The target was a DUF6602 domain-containing protein from Gammaproteobacteria.

Target sequence: MSNQIFQSLVKSKIDNLKSAYETSKDIFWDKEKKQLIHPGEYGEFREKAVSELLNFFIPQNLKISEGFIISSDGGVSTQCDIIIYDPNSCPKIADSAHQKFFPIECVVAIGEIKSEIKTKSDLTKILTKLAEIKKLKELVPEATPYRSYKDEPFIPLHKPFDQIYSFVLSKSLPKSLESDSFINLDIEQRHMHNILVGIDSGHHCYTYGKMTNYYYPETSGEQHEQVWRTLKEKELPTNFGIFLTSLFYHCQIATLLELDIVRYCTNEFTNEP

Starting minibinder sequence: MTEKEIAKMIIDFNKENGDLTFSFHLALRLTKQPGVDKEKVIKEARKMADSEEIESLVDYLEKYL

Backbone model:
Amino acid sequence: MSNQIFQSLVKSKIDNLKSAYETSKDIFWDKEKKQLIHPGEYGEFREKAVSELLNFFIPQNLKISEGFIISSDGGVSTQCDIIIYDPNSCPKIADSAHQKFFPIECVVAIGEIKSEIKTKSDLTKILTKLAEIKKLKELVPEATPYRSYKDEPFIPLHKPFDQIYSFVLSKSLPKSLESDSFINLDIEQRHMHNILVGIDSGHHCYTYGKMTNYYYPETSGEQHEQVWRTLKEKELPTNFGIFLTSLFYHCQIATLLELDIVRYCTNEFTNEP
Amino acid sequence: MTEKEIAKMIIDFNKENGDLTFSFHLALRLTKQPGVDKEKVIKEARKMADSEEIESLVDYLEKYL
């Protein structure tokens, strides 16, 4: 069963994103010098197009921004292309350079937007960055959920919904993933990405037992096998449909933590006995 | 819908798409309806499991639904 209006609108947004990738390449490419005119603006154009697609699709109680993720123990992430967060629990923190900062407690999902990732080595650098950010949520002191599945306690070592959802969206991914889906990372598997999307090639995710197409790297201590699924032109759901749907479901169910603003302000405001 | 009919719908949906996450969220929606016994839905789904893939689906539902 389906809704043809919804499918047409989603398809239109996906087509606009694909067109923005091709159009932005033409706009920012200097044919005489064979180089990008403004490489930074080319990347920002793609990120804006992705943000518009995601804003159409994710639950309206969440917002999307670029910026930095911070923690009360003084942690600061590198710059994130996409941060999906709860604006109702997140103070507006911006510096004079308009860089934006988001407490880890408010974050639901993070993403990286690339044009091309040529090698698994380049990919592992991106994935390690995302994993370090996901780890910050586990380090929150006295973590107290205000939203959780079935009102259960926060147990990120076991519960996939307690983890931040992370993704990579790229026009191309390393072709070796098609023949060897295993990505070897020196990190905890629960901090690996939920999905990698190659716009024209397919996606990388996991299995659960004998099931394919599972979007969590680990559940209850069980590490799931990595899998590549090649995009077939007539196959439904499409890469974007799979990505957007799995992201939507995580956004609906993800654990969100209470923000202990006192810990961010000063060590002198501790409530320790 | 009866719990048997709900279980059949979840399994048939999964056989068409092979996606555990999407099948889990269908199960969440269908079992939120008043009067639905989640444990009975899982029992009926277990009886219908005829492959390792469907056994994995039912194992997941049993743990997380």

However plausible they seem, all structures and binding effects described here were computed, not measured.

The first candidate carried F24N in binder helix 2, where the phenylalanine had rested against target Y149 and F161. The change merited a look, as it impaired predicted binding. No reliable bound arrangement emerged, possibly because a small polar amide could not replace a ring between two aromatic partners.

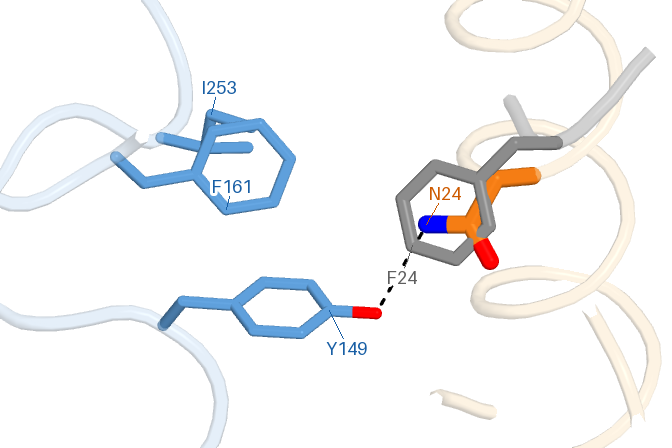
F24N beside target Y149, F161 and I253, with the old side chain gray, the new one orange and target residues blue. Only one of the repeated predictions is pictured each time, with dashes for its possible hydrogen bonds; the text counts only contacts that most of the models share.

G18D altered a binder loop glycine that had only grazed target M211, T212 and N213. It was favorable for predicted binding and became the running best. The aspartate hydrogen-bonded to T212, and its backbone to N213, which probably fastened the two loops together.

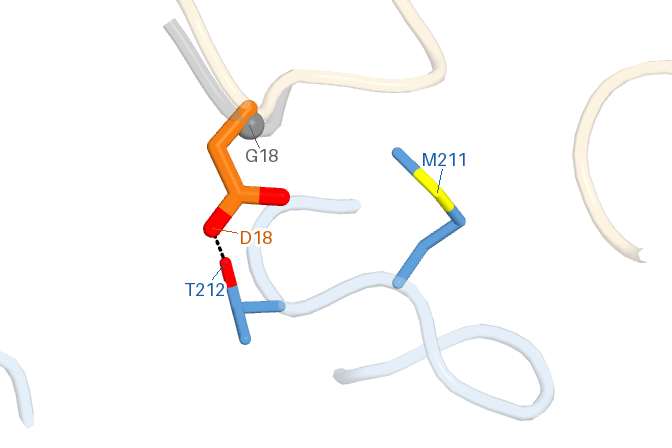
G18D beside target M211 and T212.

F24W enlarged the binder ring lying against target Y149 and F161. This change weakened modelled binding and was dropped. Tryptophan kept both partners and reached target I253, and hydrogen bonds appeared elsewhere, but binder D18 lost its backbone bond to target N213, and binder K38 approached the like-charged target K150. The bulkier ring may have shifted the binder's seating.

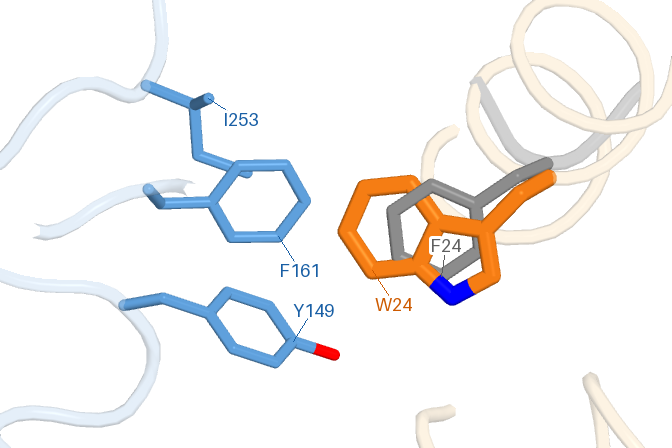
F24W with target Y149, F161 and I253.

N17Y+D19A changed binder N17, in helix 1, which had brushed target N213, and loop residue D19, which had contacted N213 and hydrogen-bonded to target Y215. On evaluation, the predicted effect was neutral, and neither change was kept. Y17 found no steady partner and A19 scarcely reached the target. New hydrogen bonds from the backbone of binder Y64 and L65 to target K150 may have offset the loss.

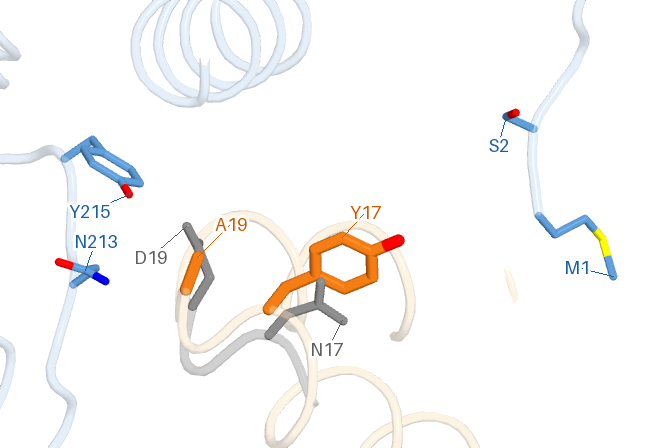
N17Y+D19A with target residues including N213 and Y215.

L20F replaced a leucine in binder helix 2 that had nestled against target Y208, M211 and Y214 and shared a backbone hydrogen bond with N213. It was notable for sharply impairing predicted binding, and leucine stayed. Phenylalanine kept the same neighbors but lost the bond, suggesting that its bulk pried the backbones apart.

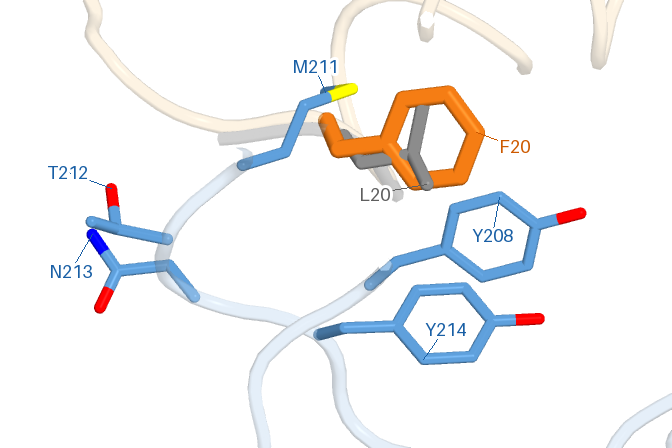
L20F among target Y208, M211, T212, N213 and Y214.

Y60M, in binder helix 4, removed a tyrosine that had leaned on target Y208 and Y214 and hydrogen-bonded to the latter. It was strongly unfavorable for computed binding and was discarded. Methionine touched only Y208, so a flexible chain seemed unable to span both target tyrosines as the ring had.

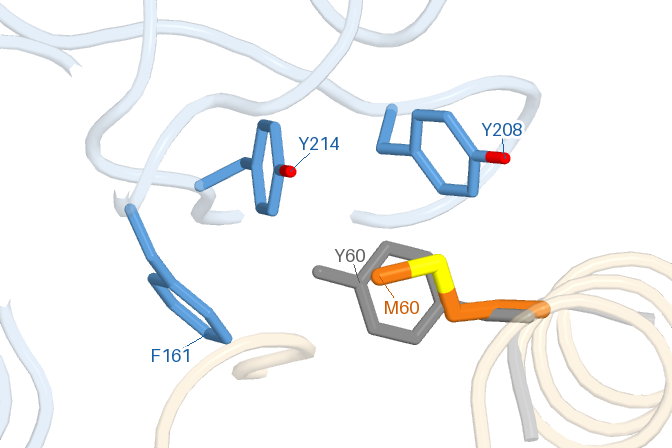
Y60M near target F161, Y208 and Y214.

T21D replaced a threonine in binder helix 2 that had contacted target Y215. This change strengthened predicted binding and joined G18D in the running best. Aspartate lay against both Y214 and Y215. The broader contact may have helped, though no new hydrogen bond or salt bridge explained a preference for the charge.

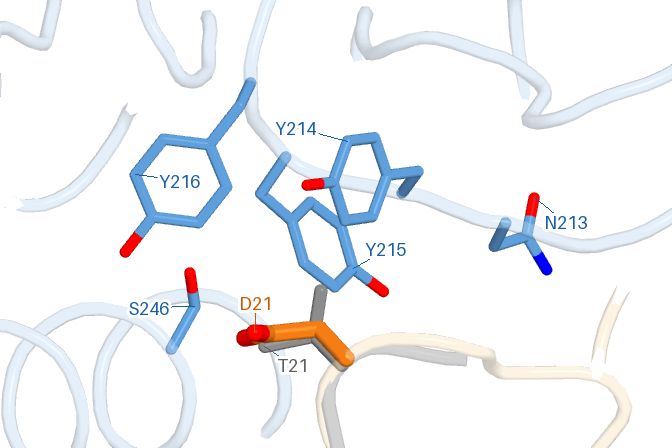
T21D with target N213, Y214, Y215, Y216 and S246.

D18F exchanged the binder loop aspartate, which had hydrogen-bonded to target T212 and, through its backbone, to N213. The computed verdict on binding was neutral, and D18 was retained. Phenylalanine preserved only the bond between its backbone and that of N213, hinting that the main chain mattered more here than the side-chain bond to T212.

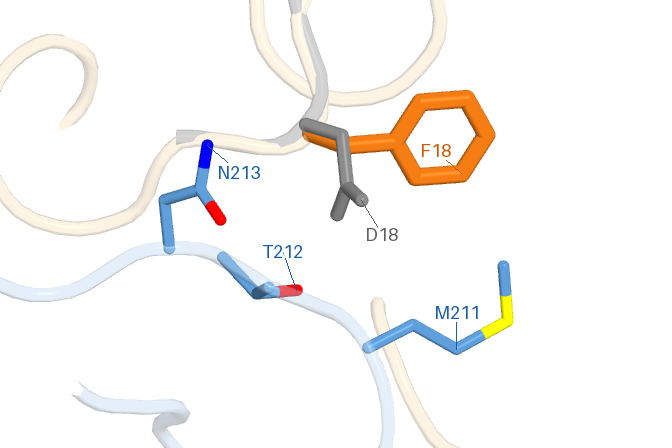
D18F beside target M211, T212 and N213.

L20T shortened the binder leucine, which by then sat against target Y208, T212 and Y214 with its backbone bonded to N213. Of interest, it did not move predicted binding, and the running best stood. Threonine kept the backbone bond and both tyrosine contacts, and hydrogen-bonded to T212 as binder D18 ceased to. A smaller residue apparently sufficed, with one bond traded for another.

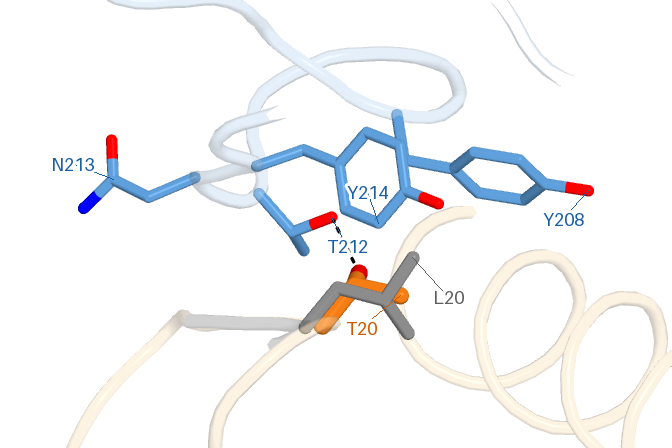
L20T among target Y208, T212, N213 and Y214.

L20I+Y64A altered that same leucine and removed a tyrosine in binder helix 4 that had hydrogen-bonded to target S220 and, by its backbone, to Y149. The pair was highly unfavorable for predicted binding and was dropped. The binder could not be placed with confidence. Isoleucine's branching near the backbone, the missing tyrosine or both could have been responsible.

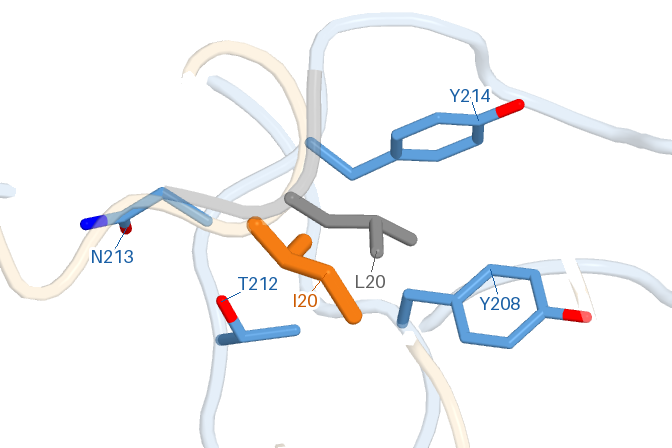
L20I laid onto the earlier design's pose, with target Y208, T212, N213 and Y214.

D21E+H25D affected binder helix 2, where D21 had met target Y214 and Y215, and H25 had met Y249 and I253. These changes greatly weakened modelled binding and were not kept. No dependable complex resulted. A carboxylate facing the largely nonpolar Y249 and I253 was plausibly costly, but its effect could not be separated from lengthening residue 21.

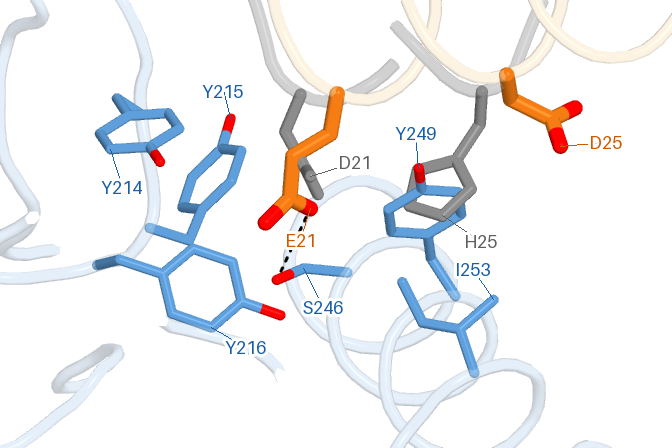
D21E+H25D with target residues including Y214, Y215, Y249 and I253.

E53V+Y60L changed binder helix 4, where E53 had touched target M211 and Y60 had bridged Y208 and Y214. When binding was computed, the call was strongly unfavorable, leaving the running best unchanged. V53 contacted target K210, while L60 reached only Y208. Binder D18 gained contact with target T212 but lost its backbone pairing with N213. Losing Y214 echoed Y60M, although the valine may also have contributed.

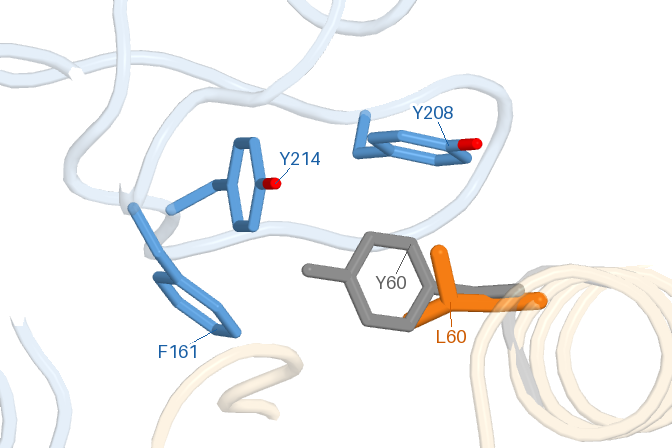
Y60L near target F161, Y208 and Y214.

L20D+Y64L put a charge where the binder leucine had met target Y208, T212 and Y214, and removed the tyrosine bonded to target S220 and Y149. The pair was instructive in that it severely impaired predicted binding, and it was discarded. No trustworthy pose was found. Burying an acid among aromatic rings and losing the S220 bond were both possible causes.

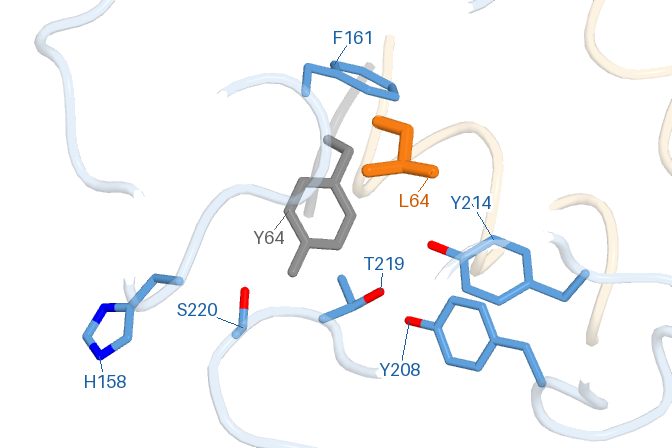
Y64L with target residues including Y208, Y214, T219 and S220.

H25F+L28K altered binder helix 2, where H25 had rested on target Y249 and I253, and L28 on Y149. The combination was unfavorable for predicted binding and was not retained. Both positions kept their partners, K28 also reached I253, and binder E52 met target K210. These contacts did not explain the decline, though placing lysine on a nonpolar patch may have carried a cost.

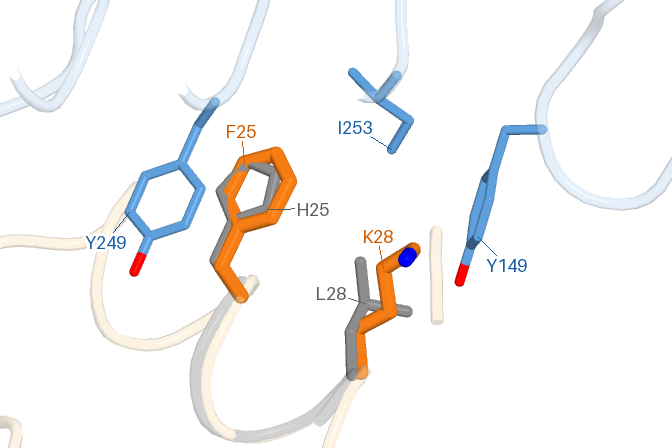
H25F+L28K beside target Y149, Y249 and I253.

L20A+Y60F trimmed the binder leucine that adjoined target Y208, T212 and Y214, and removed the binder hydroxyl that had bonded to Y214. These changes strengthened predicted binding, and both were kept. A20 contacted Y208, M211 and Y214 with its backbone bond to N213 intact, while F60 still spanned both target tyrosines. Binder D18 settled against M211 and T212 and bonded to the T212 backbone. The smaller side chains perhaps let the target loop fit more closely, but neither change could be credited alone.

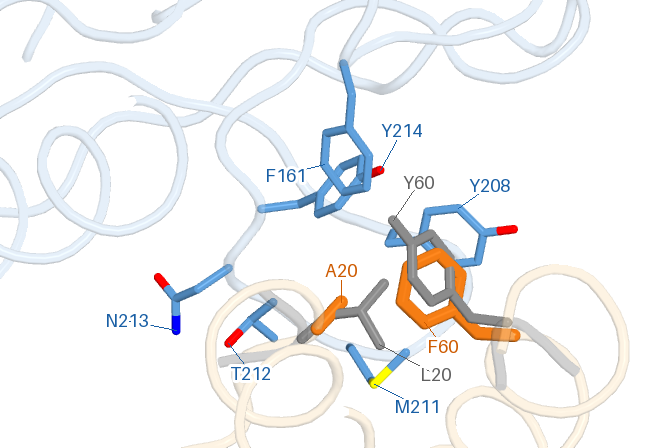
L20A+Y60F with target residues including Y208, M211, T212, N213 and Y214.

The best design overall carried G18D+L20A+T21D+Y60F. Its interface was confidently modelled, and it was predicted to bind far better than the starting minibinder.

Final sequence: MTEKEIAKMIIDFNKENDDADFSFHLALRLTKQPGVDKEKVIKEARKMADSEEIESLVDFLEKYL

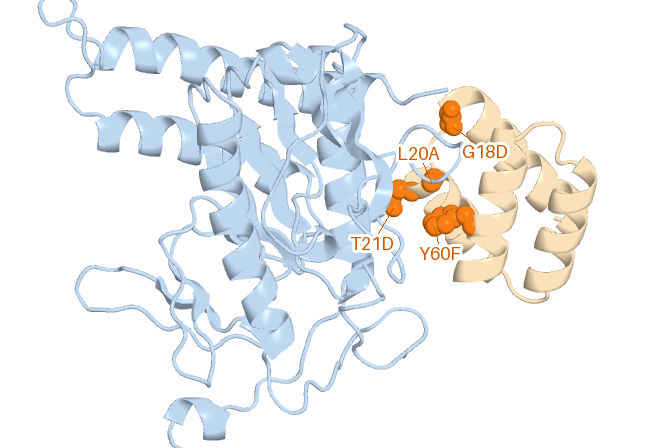
The whole final complex, with the target pale blue, the binder pale orange and side chains differing from the start as orange spheres.

Taken together, the predictions favored a binder that fitted closely along the target loop from Y208 to Y215 and paired its backbone with N213. Aspartate was preferred to glycine at binder position 18, where phenylalanine did about as well, and to threonine at 21. Position 20 accommodated leucine, threonine or, alongside F60, alanine. Position 60 appeared to need an aromatic ring reaching both target Y208 and Y214, with the hydroxyl dispensable in the final design. At position 24, phenylalanine suited target Y149 and F161 better than asparagine or tryptophan did. Binder F22, never varied, lay against target Y215 and the helix bearing I242 and Y249.

The predictions disfavored a bulky ring at binder position 20 and nonaromatic chains at 60. On the weaker evidence of paired changes, they also favored keeping binder H25, L28 and Y64, and avoiding an acid at 20 or 25 and a lysine at 28.